Side-chain recognition between a minibinder and an Erysipelothrix protein

The surface covered by the binder comprised a stretch of strand, the face of a neighbouring helix and the loops around them, with nonpolar side chains lying among polar and charged ones. It belonged to an integron-associated effector binding protein domain-containing protein from Erysipelothrix. All structures and effects on binding described here were computed, not measured in a laboratory.

Target sequence: MAYKIEKLSLDKMWLATMEITVPDYSRNLYLKAIDSLRNELIRLNVELTEPEYNYTVAYDSEDRIELVDVKLFIAVKEPIEDLGPIKFVQEKPDELIRIVADSFVDVHTGIAEWMHEHDYVADGDMRRVVDAQQEYVFDCPYKRADD

Starting minibinder, 94 residues: PVDPNIARAAGHLIKFLGGPSKESGREALKEIRKIHKKEKDPKHRAVILLMIKIIEAVIKNGKDSPAFKIQNHILIEAGDGILSDETTDYLRRQ

Predicted structure:
Amino acid sequence: MAYKIEKLSLDKMWLATMEITVPDYSRNLYLKAIDSLRNELIRLNVELTEPEYNYTVAYDSEDRIELVDVKLFIAVKEPIEDLGPIKFVQEKPDELIRIVADSFVDVHTGIAEWMHEHDYVADGDMRRVVDAQQEYVFDCPYKRADD
Amino acid sequence: PVDPNIARAAGHLIKFLGGPSKESGREALKEIRKIHKKEKDPKHRAVILLMIKIIEAVIKNGKDSPAFKIQNHILIEAGDGILSDETTDYLRRQ
Repeated sequence: MAYKIEKLSLDKMWLATMEITVPDYSRNLYLKAIDSLRNELIRLNVELTEPEYNYTVAYDSEDRIELVDVKLFIAVKEPIEDLGPIKFVQEKPDELIRIVADSFVDVHTGIAEWMHEHDYVADGDMRRVVDAQQEYVFDCPYKRADD
Repeated sequence: PVDPNIARAAGHLIKFLGGPSKESGREALKEIRKIHKKEKDPKHRAVILLMIKIIEAVIKNGKDSPAFKIQNHILIEAGDGILSDETTDYLRRQ
């Protein structure tokens, strides 16, 4: 089986976010980055949600082909005032799918097939859940195609 | 064995980190960008670009910021097997 999809709903939440740059899509580097941000939030006495919800969003760097720009997201119980590169943003309630797949290709194929089959479209960035047990775990917000 | 371009770029980075300012940052960026233009190995090019990101992060946010700390961690990890032990140890102390 190339992928498995399940639906999930997330309530309104606050997230700490920060931008970084990495050389590739390596899960290990994303985990190191998330761990570093988590440690900074703990040092700042920011409480994380229980259970934790952490993810990364990667996007193309306009300036360079050798690097990937990444936003880190860590769900927090309550925000504090933005602190330099660490920003606090609020996400609205979301309907999402979580896909667990064997490869990046299977993630994209699975999302596209599922969305088409159910007449949905993406409603936000693909969130890589880098601290899950499996290598390729993504949360993708969706909405009906006619919304 | 450390690639000469990596060693030269790291030298400029270390000099900047030892006395960070907008002026020393501009000088380090100028030199490291020249080195990046000459480097052909994709992994080495990426490591040199991460050095540039470090300098930019320090100029914008200061050396005590999460931006530097986290980006420095990324450079150390990406630089494994590429950066010298001396450079890696220096970066870890920052």

The binder met this surface mainly through two helices. Helix 3 lay against target residues T21, P23, E66 and L67, while helix 4 covered the target strand around M18 and the helical face from L29 to E40. Both reached the target loop at P85. Each variant was made from the best design up to that point, called the current lead, and compared with it.

The sequence containing A46K was predicted to bind the target more tightly than the starting design. The alanine in helix 3 had only grazed target P23, E66 and L67. Lysine lay against P23 and L67 and donated a hydrogen bond to the P23 backbone, using both its hydrocarbon stem and its amino tip. This apparently outweighed losses elsewhere, including a salt bridge from binder K69 to target E40. The variant became the current lead.

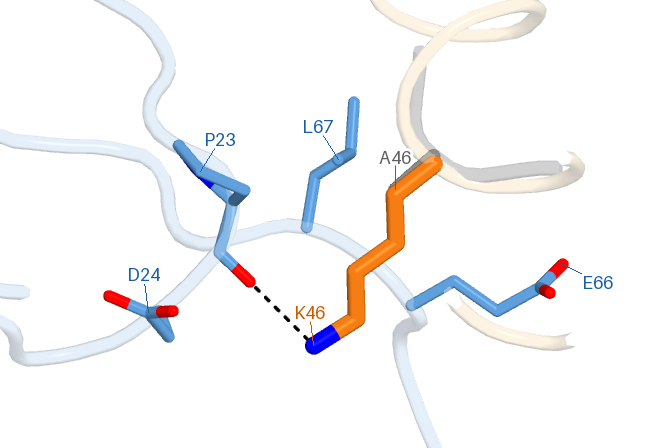
A46K beside target P23, D24, E66 and L67, with the old side chain gray, the new one orange and target residues blue. Here and below, any dashes link polar atoms that lie close in one sampled model; a bond that most other predictions lack is treated as absent in the text.

The variant with H36K and R45K was compared with the current lead, and its predicted binding was far worse. Binder R45 had formed a salt bridge with target E66, which lysine scarcely reached, and position 36 in helix 2 lost its faint contact with the same glutamate. Positive charge alone thus seemed insufficient here, although the two effects could not be separated.

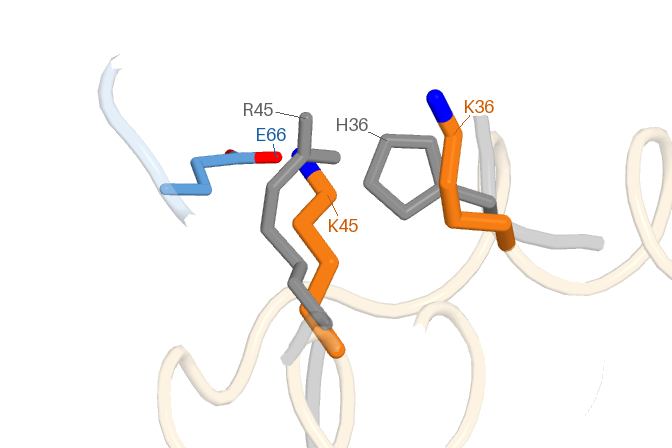
R45K and H36K with target E66.

Together, I54V and D85P were about neutral for predicted affinity. Neither position, in binder helices 3 and 5 respectively, made a lasting contact with the target before or after, which probably explained the tolerance. The pair was not carried forward.

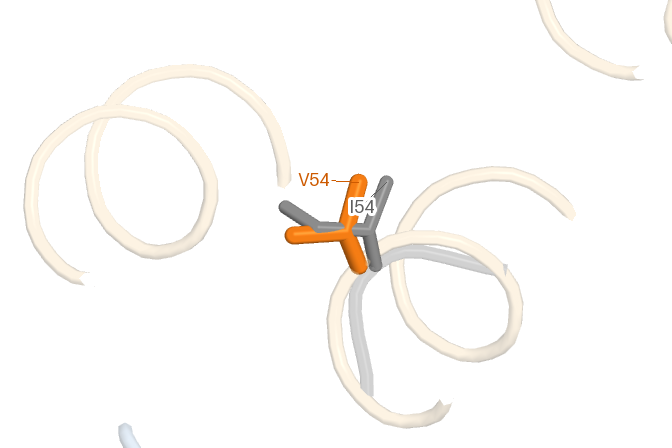
I54V, with no target residue near enough to be drawn.

The sequence containing H36N and L50Y was predicted to bind far more loosely. Binder L50, in helix 3, had rested against target P23 and L67. Tyrosine left L67, spread along target T21 to P23 and hydrogen-bonded to the T21 backbone, while binder K46 lost its backbone hydrogen bond and its contact with L67. The ring may have gained its contacts at its neighbour's expense, though binder N36 also lost touch with target E66. The current lead stood.

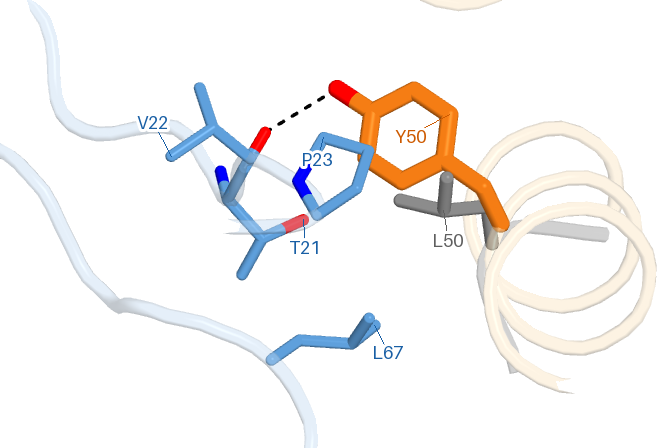
L50Y with target T21, V22, P23 and L67.

The variant with R45H and K69H was judged worse than the current lead in predicted binding. Binder H45 still touched target E66, but through a hydrogen bond in place of the salt bridge. In helix 4, K69H removed a positive charge from beside target R43. Any relief of repulsion was presumably too small to offset the exchange of R45 for a shorter, mostly uncharged residue. Neither substitution was kept.

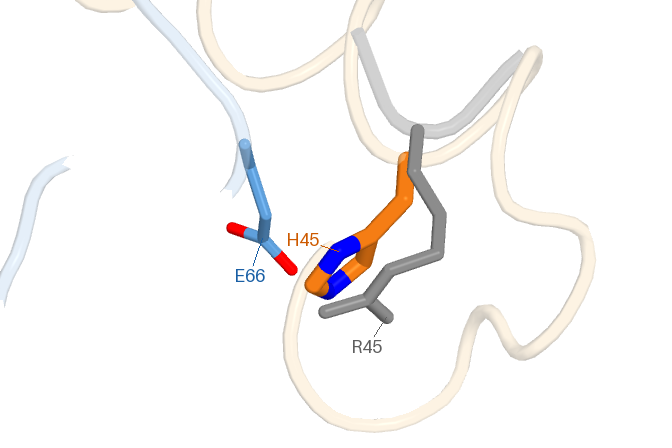
R45H with target E66.

The P66I substitution greatly enhanced predicted affinity. The proline, early in helix 4, had touched target E40, P85 and I86. Isoleucine gave up P85, kept E40 and I86, and reached M18 and S36. Its branched hydrocarbon probably filled the space between the target's strand, helix and loop more completely than the compact proline ring. P66I joined A46K in the current lead.

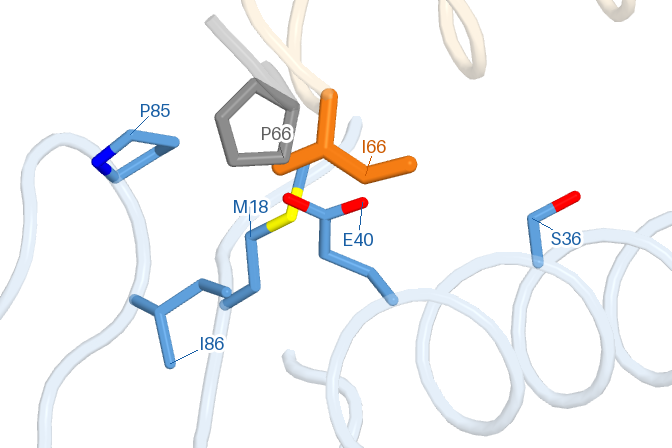
P66I among target M18, S36, E40, P85 and I86.

The sequence containing A67Y was expected to bind more loosely. The alanine in helix 4 had sat against target P85. Tyrosine kept that contact and added target M18, but binder N61 parted from P85. The ring may have crowded a spot better suited to a methyl group, and alanine was retained.

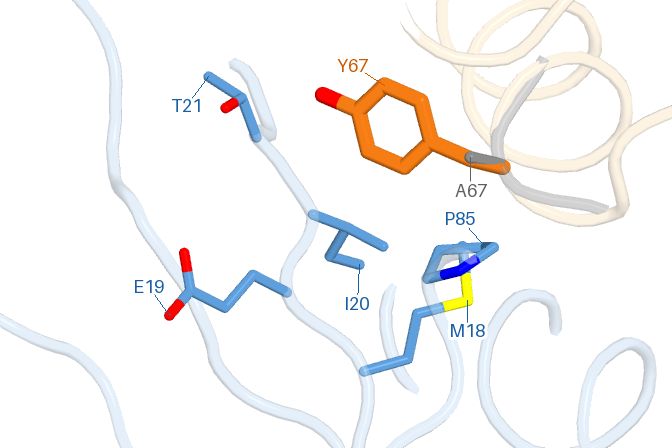
A67Y with target M18, E19, I20, T21 and P85.

Set against the current lead, the variant with K53F and Q71Y was far worse in computed binding. Binder F53, in helix 3, added target V22 to the lysine's contacts with T21 and L67. Binder Y71, in helix 4, hydrogen-bonded to the target's T21 backbone as glutamine had, and also touched I20. Binder K46, however, exchanged its backbone bond to target P23 and its contacts with E66 and L67 for a salt bridge to D24. Two rings along one strand may have disturbed the fit, and both were dropped.

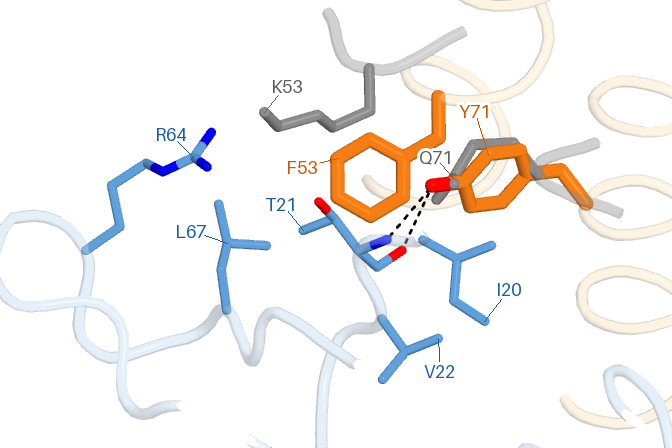
K53F and Q71Y with target I20, T21, V22, R64 and L67.

The L49W substitution reduced predicted affinity. Leucine in helix 3 had lain across target E66 and L67, whereas tryptophan touched only L67. The broad, rigid indole seemed to follow this surface less well than the smaller aliphatic side chain, and leucine stayed.

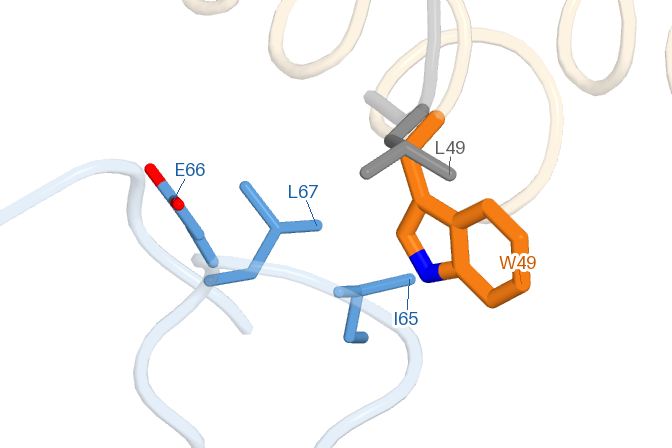
L49W beside target I65, E66 and L67.

The sequence containing N61S was predicted to bind with about the same tightness as the current lead. Asparagine and serine both touched target P85 from the end of helix 3, so one small polar residue apparently served as well as the other. The substitution was not adopted.

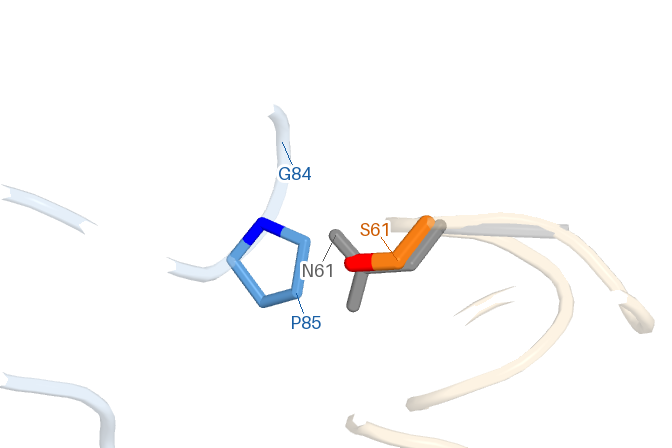
N61S beside target G84 and P85.

The L50F variant was judged far worse in predicted binding. Phenylalanine kept leucine's contacts with target P23 and L67 and added T21 and V22, yet binder K46 came away from L67 and binder Q71 sat less closely against T21. As with tyrosine, a ring at this position appeared to unseat neighbouring side chains, and here no second substitution shared the responsibility. Leucine was retained.

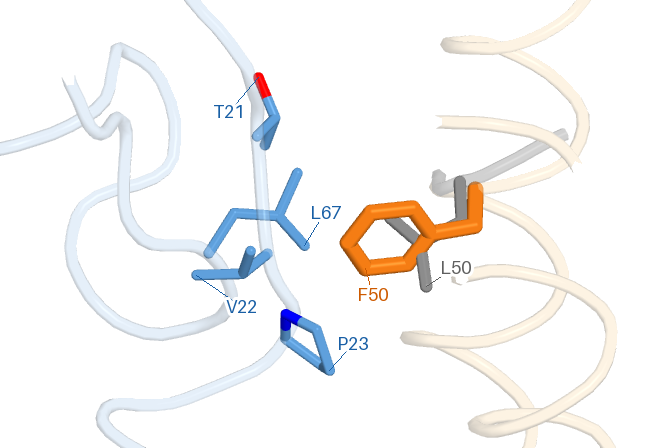
L50F with target T21, V22, P23 and L67.

In combination, H36D and K53Y sharply reduced predicted affinity. In the current lead, binder H36 hydrogen-bonded to target E66, while aspartate, which shares the glutamate's charge, made no stable contact. Binder Y53 kept the lysine's contacts with target T21 and L67 and added R64, but binder Q71 again lost its close fit against T21. The missing bond, the added bulk or both could have been responsible, and the pair was discarded.

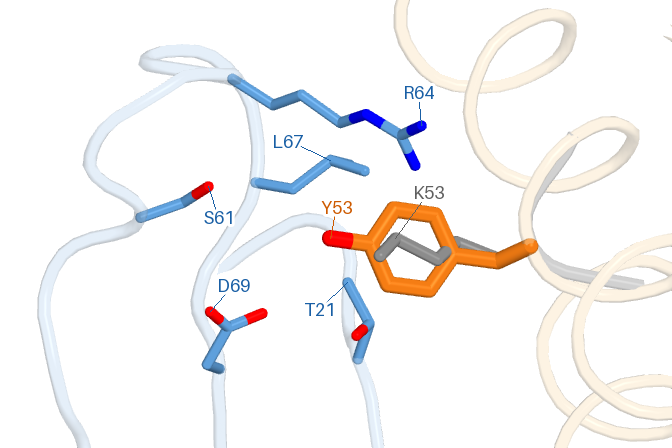
K53Y with target T21, S61, R64, L67 and D69.

The sequence containing N61F and H73D was predicted to bind more tightly. Where asparagine had touched only target P85, phenylalanine covered G84 as well, and glycine and proline can offer a good seat for an aromatic face. Binder position 73, in helix 4, merely brushed target S36 with either side chain. The contacts therefore pointed toward N61F, although no variant isolated it. Both substitutions entered the current lead.

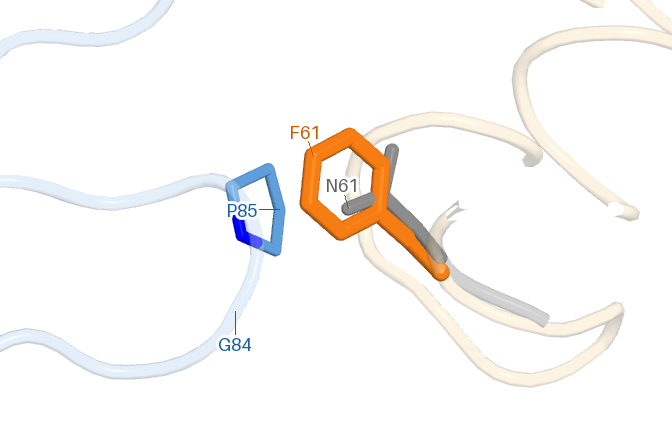
N61F beside target G84 and P85.

The K53R variant was judged about equivalent to this lead in predicted binding. Arginine preserved the contacts with target T21 and L67 and added a hydrogen bond to T21, but it also brought its positive charge near target R64. The two effects may have cancelled, and lysine remained.

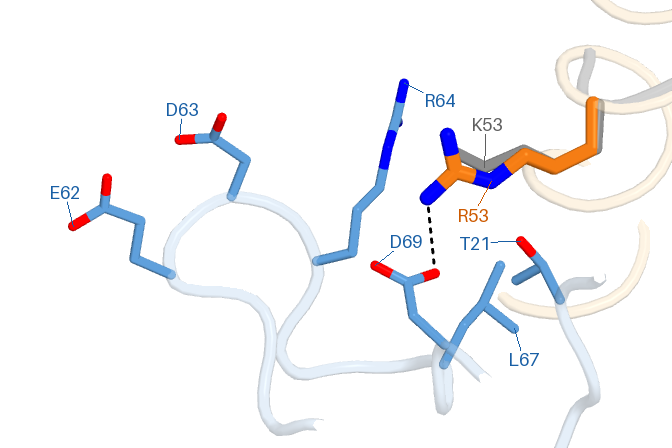
K53R with target residues including T21, R64 and L67.

The K53Y and F61T substitutions together greatly reduced computed affinity. Tyrosine stayed against target T21 but traded L67 for R64, and threonine gave up the phenylalanine's contacts with target G84 and P85. Helix 3 thus lost support at separate places, either of which could have contributed. The current lead was unchanged.

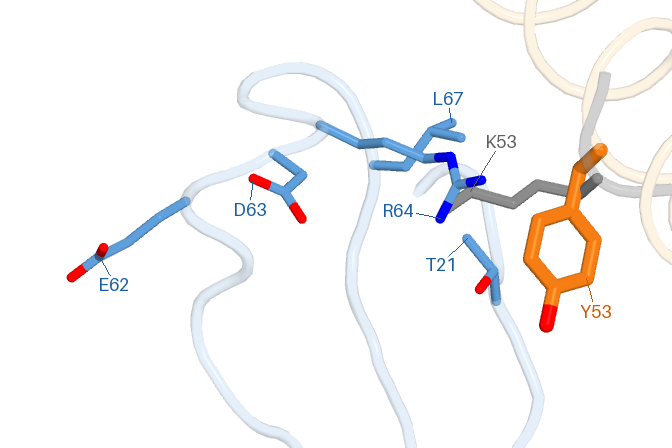
K53Y with target T21, E62, D63, R64 and L67.

The sequence containing Q71W was expected to bind far more loosely. Tryptophan lay against target I20 and T21 but lacked glutamine's hydrogen bond to the T21 backbone, and binder K53 lost contact with target L67. Since the earlier variant containing Q71Y had fared poorly even with such a bond, bulk may have mattered as well as the lost polar partner. Glutamine was kept.

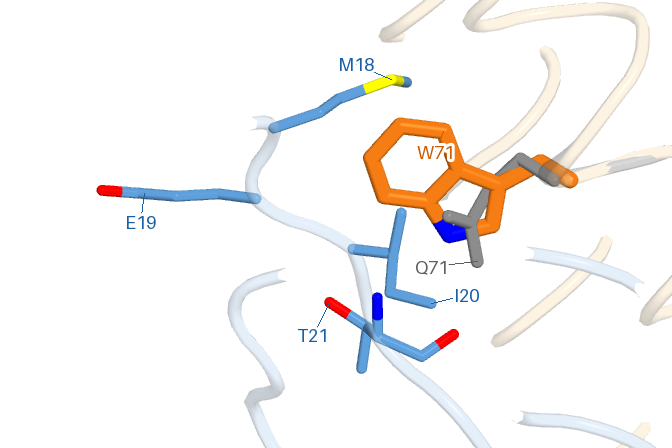
Q71W along target M18, E19, I20 and T21.

Compared with the current lead, the I70H variant was far worse in modelled binding. Isoleucine in helix 4 had nestled among target M18, A33 and S36. Histidine reached target I20 and hydrogen-bonded to S36 but left A33, while binder I66 lost its own contact with S36. A polar ring was probably costly to bury in this largely nonpolar recess, and it was not adopted.

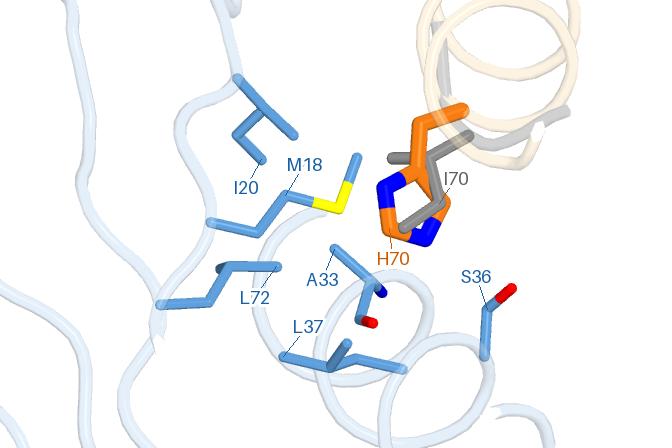
I70H among target M18, I20, A33, S36, L37 and L72.

The I70T and Q71S substitutions reduced predicted affinity. Threonine, branched like isoleucine, retained target M18, A33 and S36 and added a hydrogen bond to S36, though it offered less nonpolar surface. Serine seemed too short to reach target T21, and the backbone hydrogen bond disappeared. Either change could have accounted for the decline, and neither was kept.

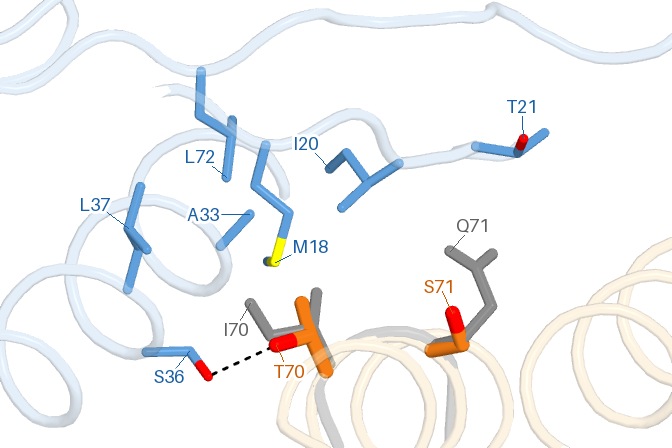
I70T and Q71S with target residues including M18, T21, A33 and S36.

The best design overall carried A46K, N61F, P66I and H73D. Its predicted binding was far better than that of the starting design, and its interface was modelled with confidence.

Final sequence: PVDPNIARAAGHLIKFLGGPSKESGREALKEIRKIHKKEKDPKHRKVILLMIKIIEAVIKFGKDSIAFKIQNDILIEAGDGILSDETTDYLRRQ

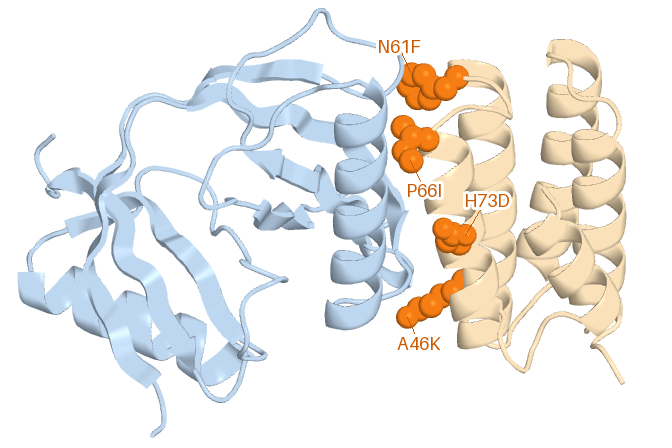
The whole final complex, with the target pale blue, the binder pale orange and the side chains that differ from the start as orange spheres.

On binder helix 3, the predictions favored arginine at 45 to pair with target E66, lysine at 46 to reach the backbone of target P23, and leucines at 49 and 50 against target L67. Binder position 53 accepted either lysine or arginine across target T21 and L67. Phenylalanine at binder position 61, over target G84 and P85, was favored in the company of H73D.

On helix 4, they favored isoleucines at 66 and 70 against target M18 and the adjoining helix, a small residue at 67, and glutamine at 71 to bond with the backbone of target T21. Binder I74 against target V22 and binder E77 paired with target K32 also belonged to the interface, but were never varied.

The changes to avoid, by the same predictions, were aromatic rings at binder positions 49, 50, 67 and 71, and a polar residue at 70. Rings at 53 and replacements of binder H36 or R45 also fared poorly, though only ever in paired substitutions. Larger side chains were favored where they appeared to fill available space, and generally disfavored where their new contacts came at the cost of those made by their neighbours.